Mutations in an antibody Fv against ribosomal protein bS6

The target was small ribosomal subunit protein bS6 from an unclassified Candidatus Omnitrophota: MERNYESMMIIRSDLGEDGLENVFNKISRKIEDLGGKVNNTNIWARERNFAYTLRSRGAEKKKFDKGCYWLINFTLDTKEIITLKEAIKLEENILRNIIINRSDK

The starting antibody Fv was: VH: QVQLVQSGAEVKKPGSSVKVSCKASGYEFALHLVSWVRQAPGQGLEYLGIIIPYFDIINYNEKFKGRVTITADKSTSTAYMELSSLRSEDTAVYYCARFYFSAVSPNPGLDVWGQGTMVTVSS VL: DVVMTQSPLSLPVTLGQPASISCRSSQSLVNFRGDTFLYWFQQRPGQSPRRLIYKVSNRDSGVPDRFSGSGSGTDFTLKISRVEAEDVGVYYCMQSLQFPFTFGQGTKLEIK

The predicted pose of the binder on its target:
């Protein structure tokens, strides 16, 4: 069953514009490879400070005091959402994320 | 019916603290920024800080850093702003507001405001 | 901080006549993807602010089409084509490119 999702991702802001676009493209391509469709994206903030640091995920465990806020709306079969979540978890440049089912919105 | 309902007016003495609550309903509270903005009598609008409740990610306006604490309780969909070491110039209406953002509807900004909480600081 | 400067600060207008409010930012409000983070708010007497315009020129739902926004970079304008009695209040521009988000001083619109 295809459903409409929205995700907010907080991404390292120190990657430069090309590095940010690479992360955006990796996630978008993964959604499409899983048979989904990217409907819209929005950069809410290129760089915004945090009141306290966030740790990166993965072995490096770096701390960051700012990040880029990225929003993506997509359709995807519900059976594929777990696979997408695992791919996001492996992307160490994404500091935090959430995925929300928005099918009736 | 997205709503933000704030706690009632307060009268405080200089040097004390005030904590204003903002209860949200009608949307996914944890996922949108709750902003705190104040307005001194006859004056303009000034940002205090923002929080994303789901991530507990907070930004403070440096003007108020050290005196302002912003928190959120996701279980009650309520945000709080506490301002300490109050002075007479802190007399203002304090607003909470949702900063809306979505990839689905690209209309960002302060779309829903609380009714305001008057805080009066006088001896 | 990004400084937002409005003019005029006081704007008396005859009913049915146009009004124009200028807002200037101390730096460009355009992000690297080309979006411009400039907003207009209306605050009627005794009320909370209300968003009118987002991203320079997009009217919020329920905002009459007599309100229009324009501008680019650092210079922005809110126009009201025909002022009505209900338009009395204070108008603020705001930027959300950089935190803290900052407002202009406000423009008080009054009916002559």
């Amino acid at each position: 069953m295809e459903r409409n999702y929205e995700s907010m991702m907080i991404i390292r802001s120190d990657l430069g514009e090309d590095g940010l676009e690479n992360v955006f493209n990796k996630i978008s391509r993964k959604i499409e490879d899983l048979g989904g469709k990217v409907n819209n994206t929005n950069i809410w903030a290129r760089e915004r400070n945090f009141a306290y640091t966030l740790r990166s995920r993965g072995a490096e465990k770096k701390k960051f005091d700012k990040g880029c806020y990225w929003l993506i709306n997509f359709t995807l079969d519900t059976k594929e959402i777990i696979t997408l979540k695992e791919a996001i978890k492996l992307e160490e440049n994404i500091l935090r994320n959430i995925i929300i089912n928005r099918s009736d919105k | 019916q997205v709503q933000l309902v704030q706690s009632g007016a307060e009268v405080k003495k200089p040097g004390s603290s005030v904590k204003v609550s903002c209860k949200a309903s009608g949307y996914e509270f944890a996922l949108h920024l709750v902003s705190w903005v104040r307005q001194a009598p006859g004056q303009g609008l000034e940002y205090l800080g923002i929080i994303i409740p789901y991530f507990d990610i907070i930004n403070y306006n440096e003007k108020f850093k050290g005196r302002v604490t912003i928190t959120a309780d996701k279980s009650t969909s309520t945000a709080y702003m506490e301002l300490s070491s109050l002075r007479s110039e802190d007399t203002a209406v304090y607003y909470c507001a949702r900063f809306y953002f979505s990839a689905v509807s690209p209309n960002p900004g302060l779309d829903v405001w609380g009714q305001g909480t008057m805080v009066t600081v006088s001896s | 901080d990004v400084v937002m400067t409005q003019s005029p600060l006081s704007l008396p207008v005859t009913l049915g006549q146009p009004a124009s409010i200028s807002c200037r930012s101390s730096q460009s409000l355009v992000n690297f993807r080309g979006d411009t983070f400039l907003y207009w708010f209306q605050q009627r007497p005794g009320q909370s602010p209300r968003r009118l315009i987002y991203k320079v020129s997009n009217r919020d739902s329920g905002v009459p089409d007599r309100f229009s926004g324009s501008g680019s970079g650092t210079d922005f304008t809110l126009k009201i084509s025909r002022v009505e009695a209900e338009d009395v209040g204070v108008y603020y521009c705001m930027q959300s490119l950089q935190f803290p988000f900052t407002f202009g001083q406000g423009t008080k619109l009054e009916i002559k």

Numbering runs sequentially along each chain and follows no antibody scheme. Antibody residues carry the prefix VH or VL, and all others belong to the target. All structures and effects described here were computed, and none was tested experimentally.

The site lay mainly across the target's strands. CDR-H2 covered M8, I10, Y69, I98 and the loop around A51, while CDR-H3 reached W44, L71 and their polar neighbors. CDR-L1 met I43 and the helix bearing E17 and E21.

Mutant 1. VH Y54F and VH S102G changed a tyrosine resting on I98 and a serine hydrogen-bonded to E6. The predicted binding outcome, compared with the starting design, was a wash. VH F54 still met I98, while VH G102 made only faint contact. Neither hydroxyl seemed essential, and the starting design was retained.

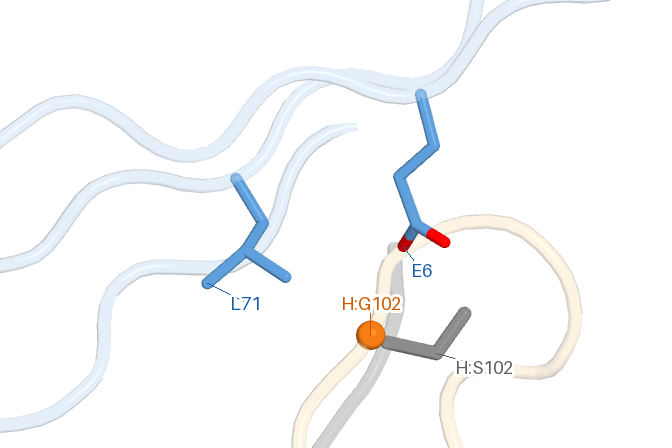
VH S102G is shown near E6 and L71, with the old side chain gray, the new residue orange and target residues blue. In every panel, a dashed line is a polar contact in that particular model; the discussion ignores those that don't recur across predictions.

Mutant 2. VL F99L replaced a CDR-L3 phenylalanine that only grazed R48. As far as binding went, the mutation was predicted to be beneficial, and it was kept. The leucine settled against W44 and E47, and VL N31 gained a hydrogen bond to the I43 backbone. A smaller, branched side chain probably fitted where the ring could not.

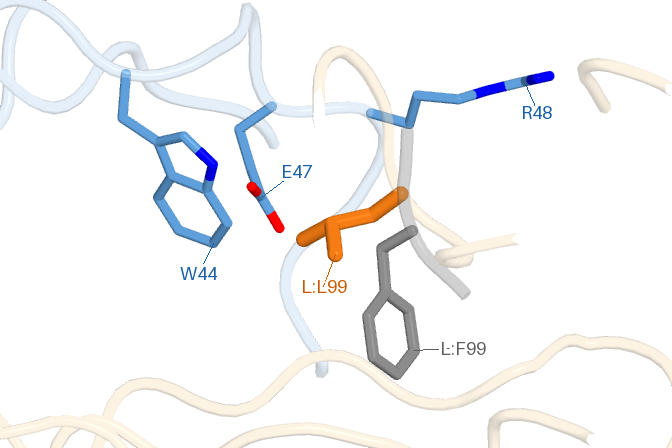
VL F99L is shown with W44, E47 and R48.

Mutant 3. VH D56F changed a CDR-H2 aspartate whose backbone hydrogen-bonded to Y52. The prediction flagged it as probably indistinguishable from the best design so far, and it was set aside. The ring lay against Y52, but the hydrogen bond and the packing of VH I58 on A51 disappeared, suggesting an even trade.

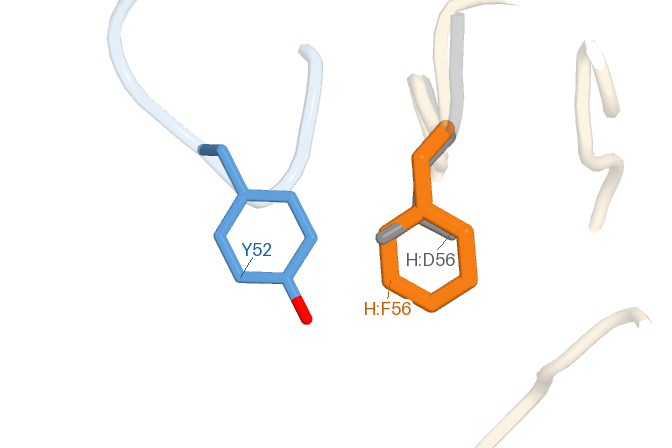
VH D56F is shown beside Y52.

Mutant 4. VH A103D changed a CDR-H3 alanine that sat against L71, I72 and N73 and bonded to E6 through its backbone. The predicted outcome against the best design so far was a large loss, so alanine stayed. No reliable binding pose emerged. Aspartate probably crowded this close-fitting spot while bringing a negative charge near E6.

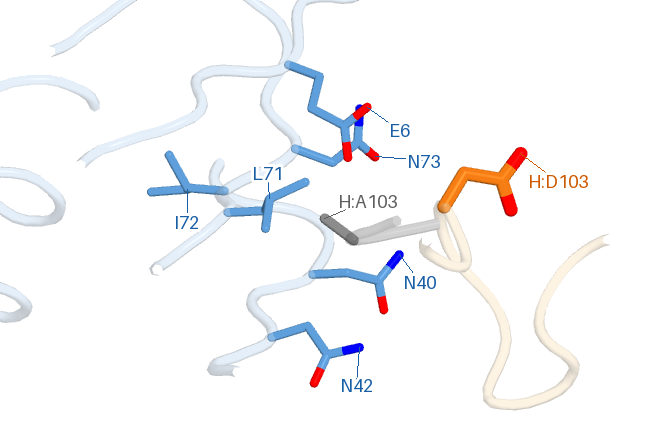
VH A103D is laid onto the earlier design's pose among E6, N40, N42, L71, I72 and N73.

Mutant 5. VH S102F replaced the adjacent serine, whose backbone now bonded to N42. For binding, the mutation was predicted to be detrimental, and it was dropped. The ring reached E6, M8 and I100, but the N42 bond vanished, VH F101 exchanged N42 and I43 for M8, and VH A103 lost L71. The added bulk seemed to win contacts by displacing its neighbors.

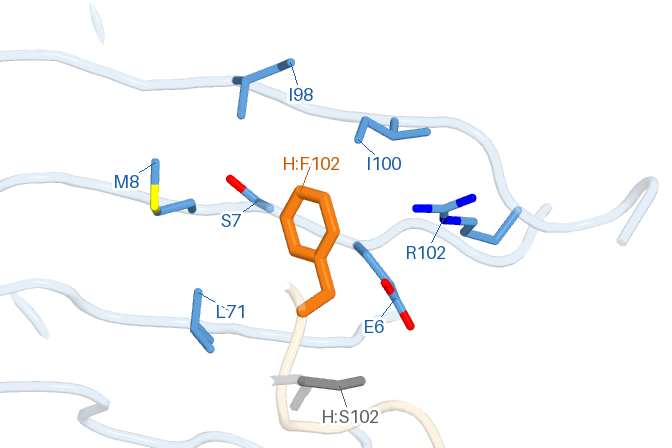
VH S102F is shown with target residues including E6, M8, L71 and I100.

Mutant 6. VL F37Y and VL S96F changed two partners of W44, the first packing against it and the second making a backbone hydrogen bond. The pair was modelled as probably indistinguishable from the best design so far and was not kept. Both interactions survived, although VL F32 lost F24. This made chemical sense, since tyrosine preserves the ring and a backbone bond can outlast a side-chain change.

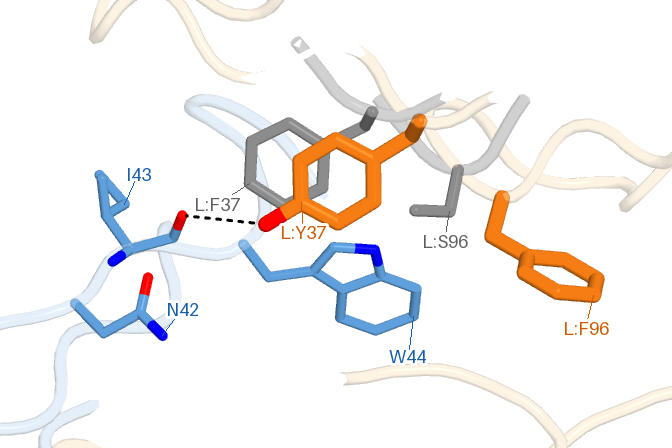
VL F37Y and VL S96F are shown with N42, I43 and W44.

Mutant 7. VL F32E and VL R33T altered CDR-L1. The phenylalanine had touched E17, L20, F24 and I43, while the arginine had formed a salt bridge with E21, bonded to T41 and lain against F24 and I43. The predicted outcome relative to the best design so far was a loss, and both were discarded. VL E32 formed a salt bridge with R46, but VL T33 scarcely reached I43. One new charge pair apparently could not replace the contacts with the helix, though the two effects were not separated.

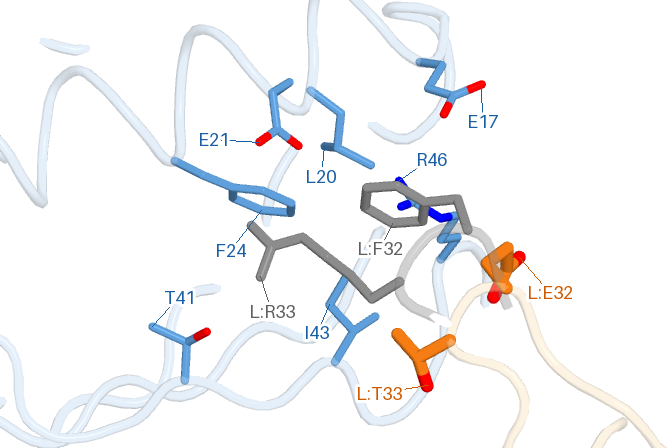
VL F32E and VL R33T are shown with E17, L20, E21, F24, T41, I43 and R46.

Mutant 8. VH F101M replaced a CDR-H3 ring touching N42, I43, W44 and L71. As far as predicted binding went, it was neutral, and phenylalanine stayed. Methionine contacted W44, Y69 and L71, suggesting that a flexible hydrophobic chain could serve this patch about as well as a ring.

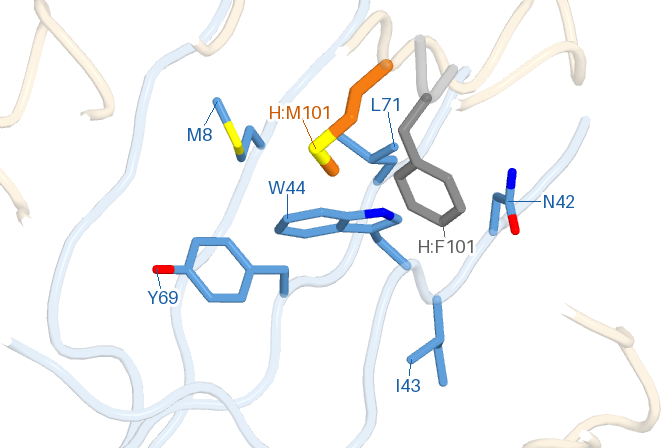
VH F101M is shown with M8, N42, I43, W44, Y69 and L71.

Mutant 9. VH I57V and VL L97Y changed a CDR-H2 isoleucine against I10, F50 and L54, and a CDR-L3 leucine that skimmed A45 and R46. The prediction flagged the pair as probably tighter than the best design so far, and both were carried forward. The valine retained I10 and F50, and the tyrosine only brushed W44 and R46. Elsewhere, VH L31 gained M8 and VH D56 lost its bond to Y52. These contacts did not clearly explain the gain or assign it to either mutation.

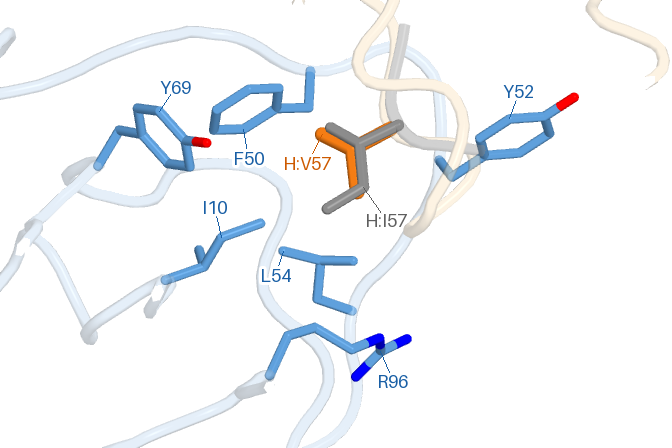
VH I57V is shown with target residues including I10, F50, Y52 and L54.

Mutant 10. VH D56L and VH F99L replaced an aspartate now barely meeting Y52 and a CDR-H3 phenylalanine against W44. The computed binding outcome, set against the best design so far, was a large loss, and neither was kept. VH L56 made a backbone bond to Y52 and VH L99 still met W44, but the salt bridge from VH E28 to R102 disappeared, as did contacts from VH L31 to M8 and VH L33 to Y69. Since VH D56F had been tolerated, suspicion fell on removing the ring beside W44, although no mutant isolated that change.

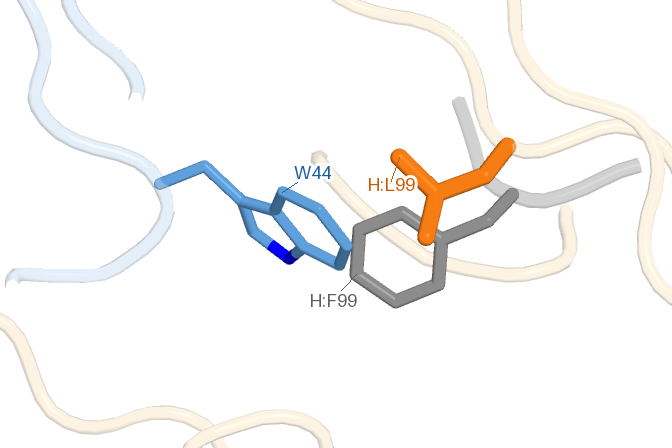
VH F99L is shown beside W44.

Mutant 11. VL S96A removed the hydroxyl from the CDR-L3 serine whose backbone bonded to W44. Its predicted effect on binding was detrimental, so serine stayed. The backbone bond persisted, while VH L31 lost M8. The contacts left this result unexplained, and a simple need for the hydroxyl seemed unlikely because mutant 6 had tolerated phenylalanine here.

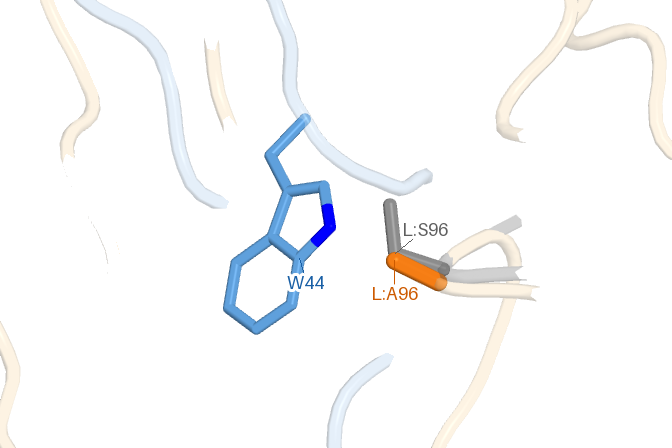
VL S96A is shown beside W44.

Mutant 12. VL Q98W replaced a CDR-L3 glutamine with no consistent target contact. It was modelled as probably looser than the best design so far and was dropped. The tryptophan only grazed R48, while VH A103 gained packing on E6 and VL F32 on L20. These additions did not account for the loss, a reminder that more contacts need not mean a better design.

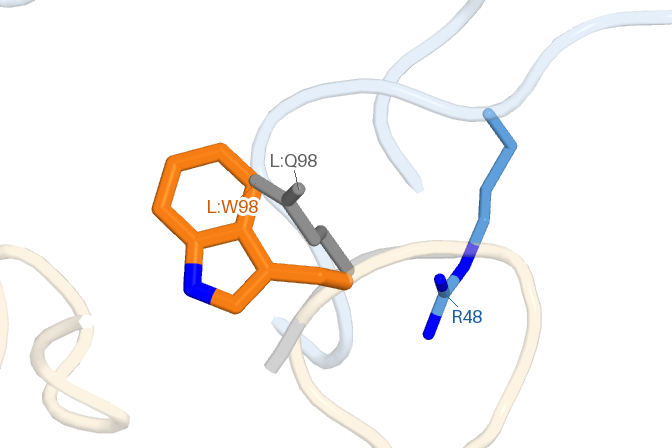
VL Q98W is shown near R48.

Mutant 13. VH F101D put a carboxylate in place of the ring contacting N42, I43, W44, Y69 and L71. Compared with the best design so far, the predicted outcome was a large loss, and the mutation was rejected. The pose shifted, the aspartate hardly reached E6 and L71, and VH S102 lost its bond to N42. A short, charged side chain probably left the hydrophobic patch unfilled and was costly to remove from water.

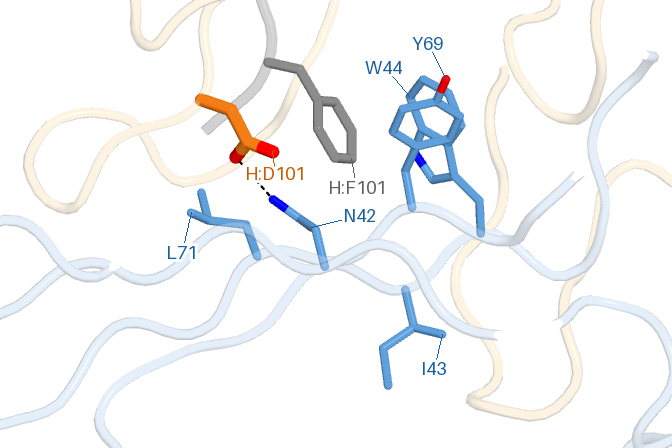
VH F101D is shown with N42, I43, W44, Y69 and L71.

Mutant 14. VH I52M and VH F101M changed a CDR-H2 isoleucine touching Y69 and that same CDR-H3 ring. As far as binding went, the pair was predicted to be beneficial, and both were kept. Both methionines reached M8 and Y69, with VH M101 also holding W44 and L71, and VH F55 gained Y69. VH F101M alone had been neutral in an earlier background, so the gain plausibly came from VH I52M or from the two flexible chains fitting together.

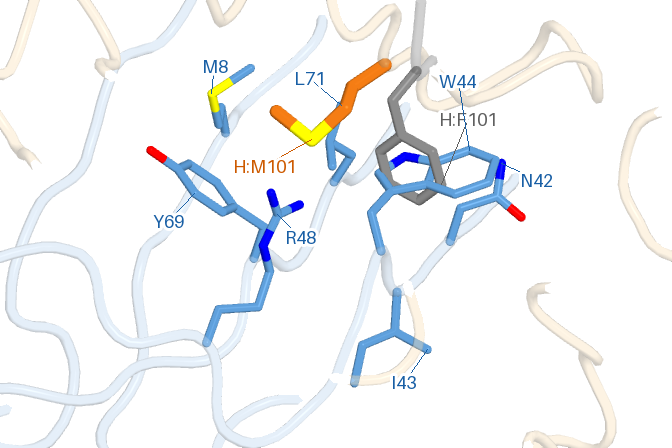
VH F101M is shown with target residues including M8, W44, Y69 and L71.

Mutant 15. VH E28R reversed the charge of a CDR-H1 glutamate paired with R102. The prediction marked it as probably indistinguishable from the best design so far, and glutamate stayed. The arginine lost the salt bridge and only skimmed I100. That bridge apparently contributed little, as is common for charge pairs exposed to water.

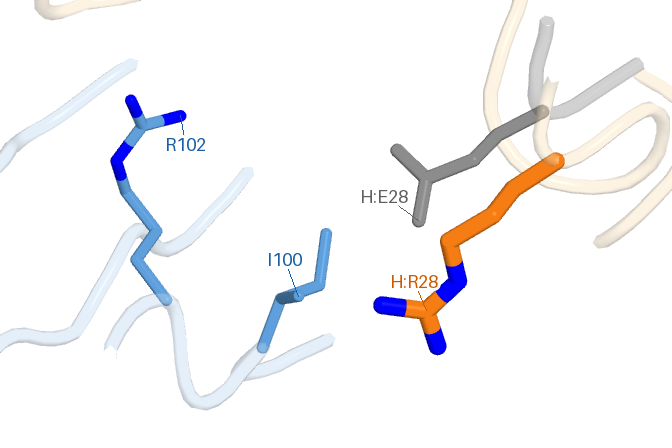
VH E28R is shown with I100 and R102.

Mutant 16. VH F55R and VH S102G changed a CDR-H2 ring nestled among M8, I10, Y69, R96, N97 and I98, and the serine bonded through its backbone to N42. The predicted outcome against the best design so far was a large loss, and both were discarded. The antibody could not be placed with confidence. Because mutant 1 had tolerated the glycine, the likelier cause was arginine bringing a positive charge into a largely hydrophobic patch beside R96.

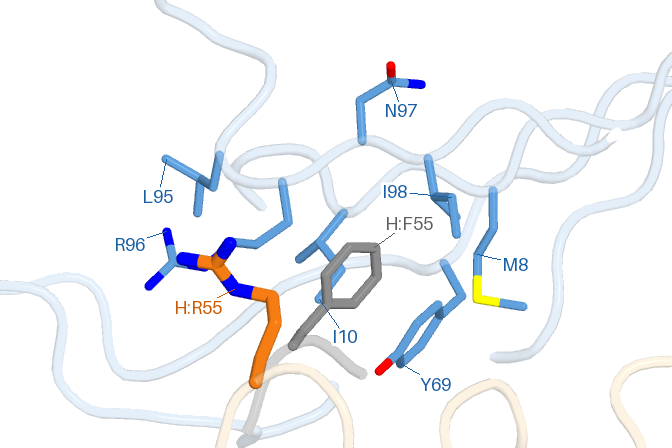
VH F55R is laid onto the earlier design's pose among target residues including M8, I10, Y69, R96 and I98.

Mutant 17. VL R33L replaced the arginine that paired with E21, bonded to T41 and touched I43. For binding, it was predicted to be neutral, and it was not adopted. Leucine lay against N42 and I43, perhaps offsetting the lost polar interactions. In hindsight, losing the E21 salt bridge was probably not enough to explain mutant 7.

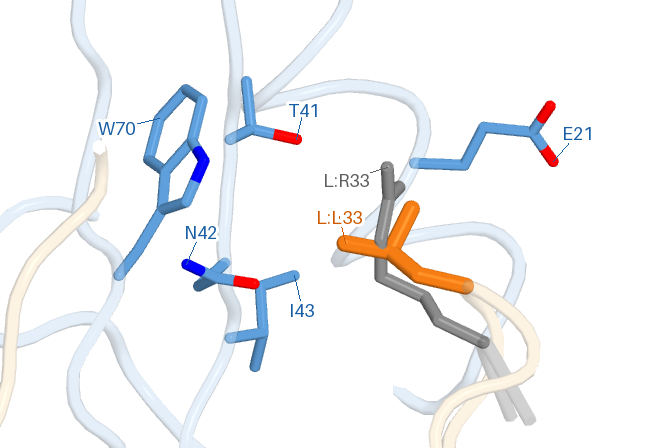
VL R33L is shown with E21, T41, N42, I43 and W70.

Mutant 18. VH P108I replaced a CDR-H3 proline in faint contact with W44. The prediction flagged it as probably tighter than the best design so far, and it was kept. Isoleucine rested on N42, and VH S105 gained a backbone bond to N42 as VH A103 lost one. Better packing or a freer loop backbone may have outweighed the contacts lost between VH L33 and Y69 and between VH V57 and I10.

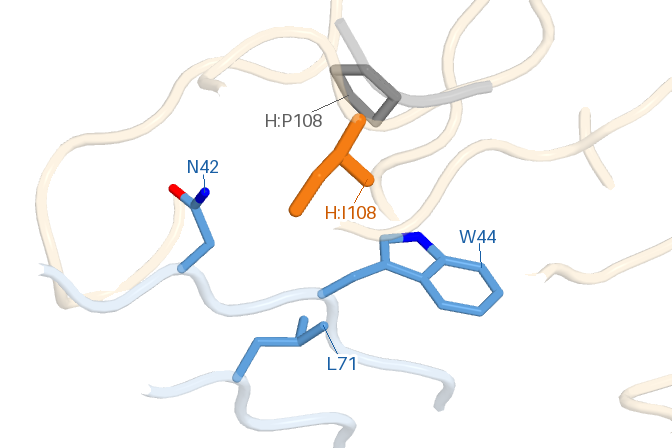
VH P108I is shown with N42, W44 and L71.

Mutant 18 was the best design overall, carrying VH I52M, VH I57V, VH F101M, VH P108I, VL L97Y and VL F99L. It was predicted to bind far better than the start, with a confidently modelled interface. Its sequence was: VH: QVQLVQSGAEVKKPGSSVKVSCKASGYEFALHLVSWVRQAPGQGLEYLGIIMPYFDVINYNEKFKGRVTITADKSTSTAYMELSSLRSEDTAVYYCARFYMSAVSPNIGLDVWGQGTMVTVSS VL: DVVMTQSPLSLPVTLGQPASISCRSSQSLVNFRGDTFLYWFQQRPGQSPRRLIYKVSNRDSGVPDRFSGSGSGTDFTLKISRVEAEDVGVYYCMQSYQLPFTFGQGTKLEIK

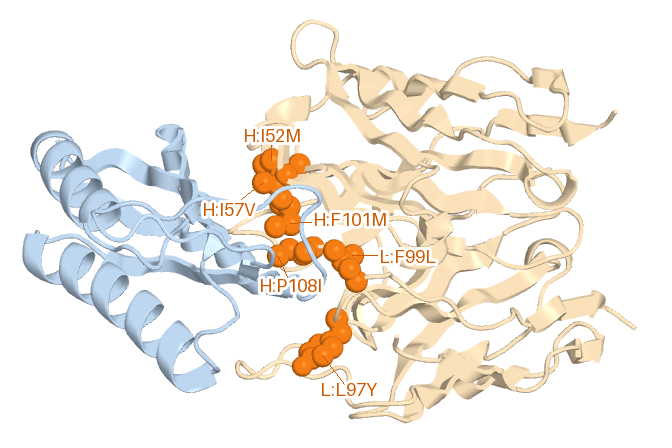
The final complex is shown with the target pale blue, the antibody pale orange and side chains that differ from the start as orange spheres.

Taken together, the predictions favored hydrophobic coverage of M8, I10, W44, Y69 and L71. That meant phenylalanine at VH 55 and phenylalanine or methionine at VH 101, with methionines at both VH 52 and VH 101 doing best. Around W44, they favored leucine at VL 99 and, less certainly, a ring at VH 99. Along E6, N40 and N42, they favored small residues at VH 102 and VH 103 making backbone hydrogen bonds, with isoleucine at VH 108 nearby. VL F32 appeared useful against the helix, while VH V57 and VL Y97 were supported only as a pair.

The salt bridges to E21 and R102 each looked replaceable. The predictions argued against alanine at VL 96, against bulky rings at VH 102 and VL 98, and strongly against the paired leucines at VH 56 and VH 99. Their clearest general warning was against charge in closely packed positions: VH 101, VH 103 and probably VH 55.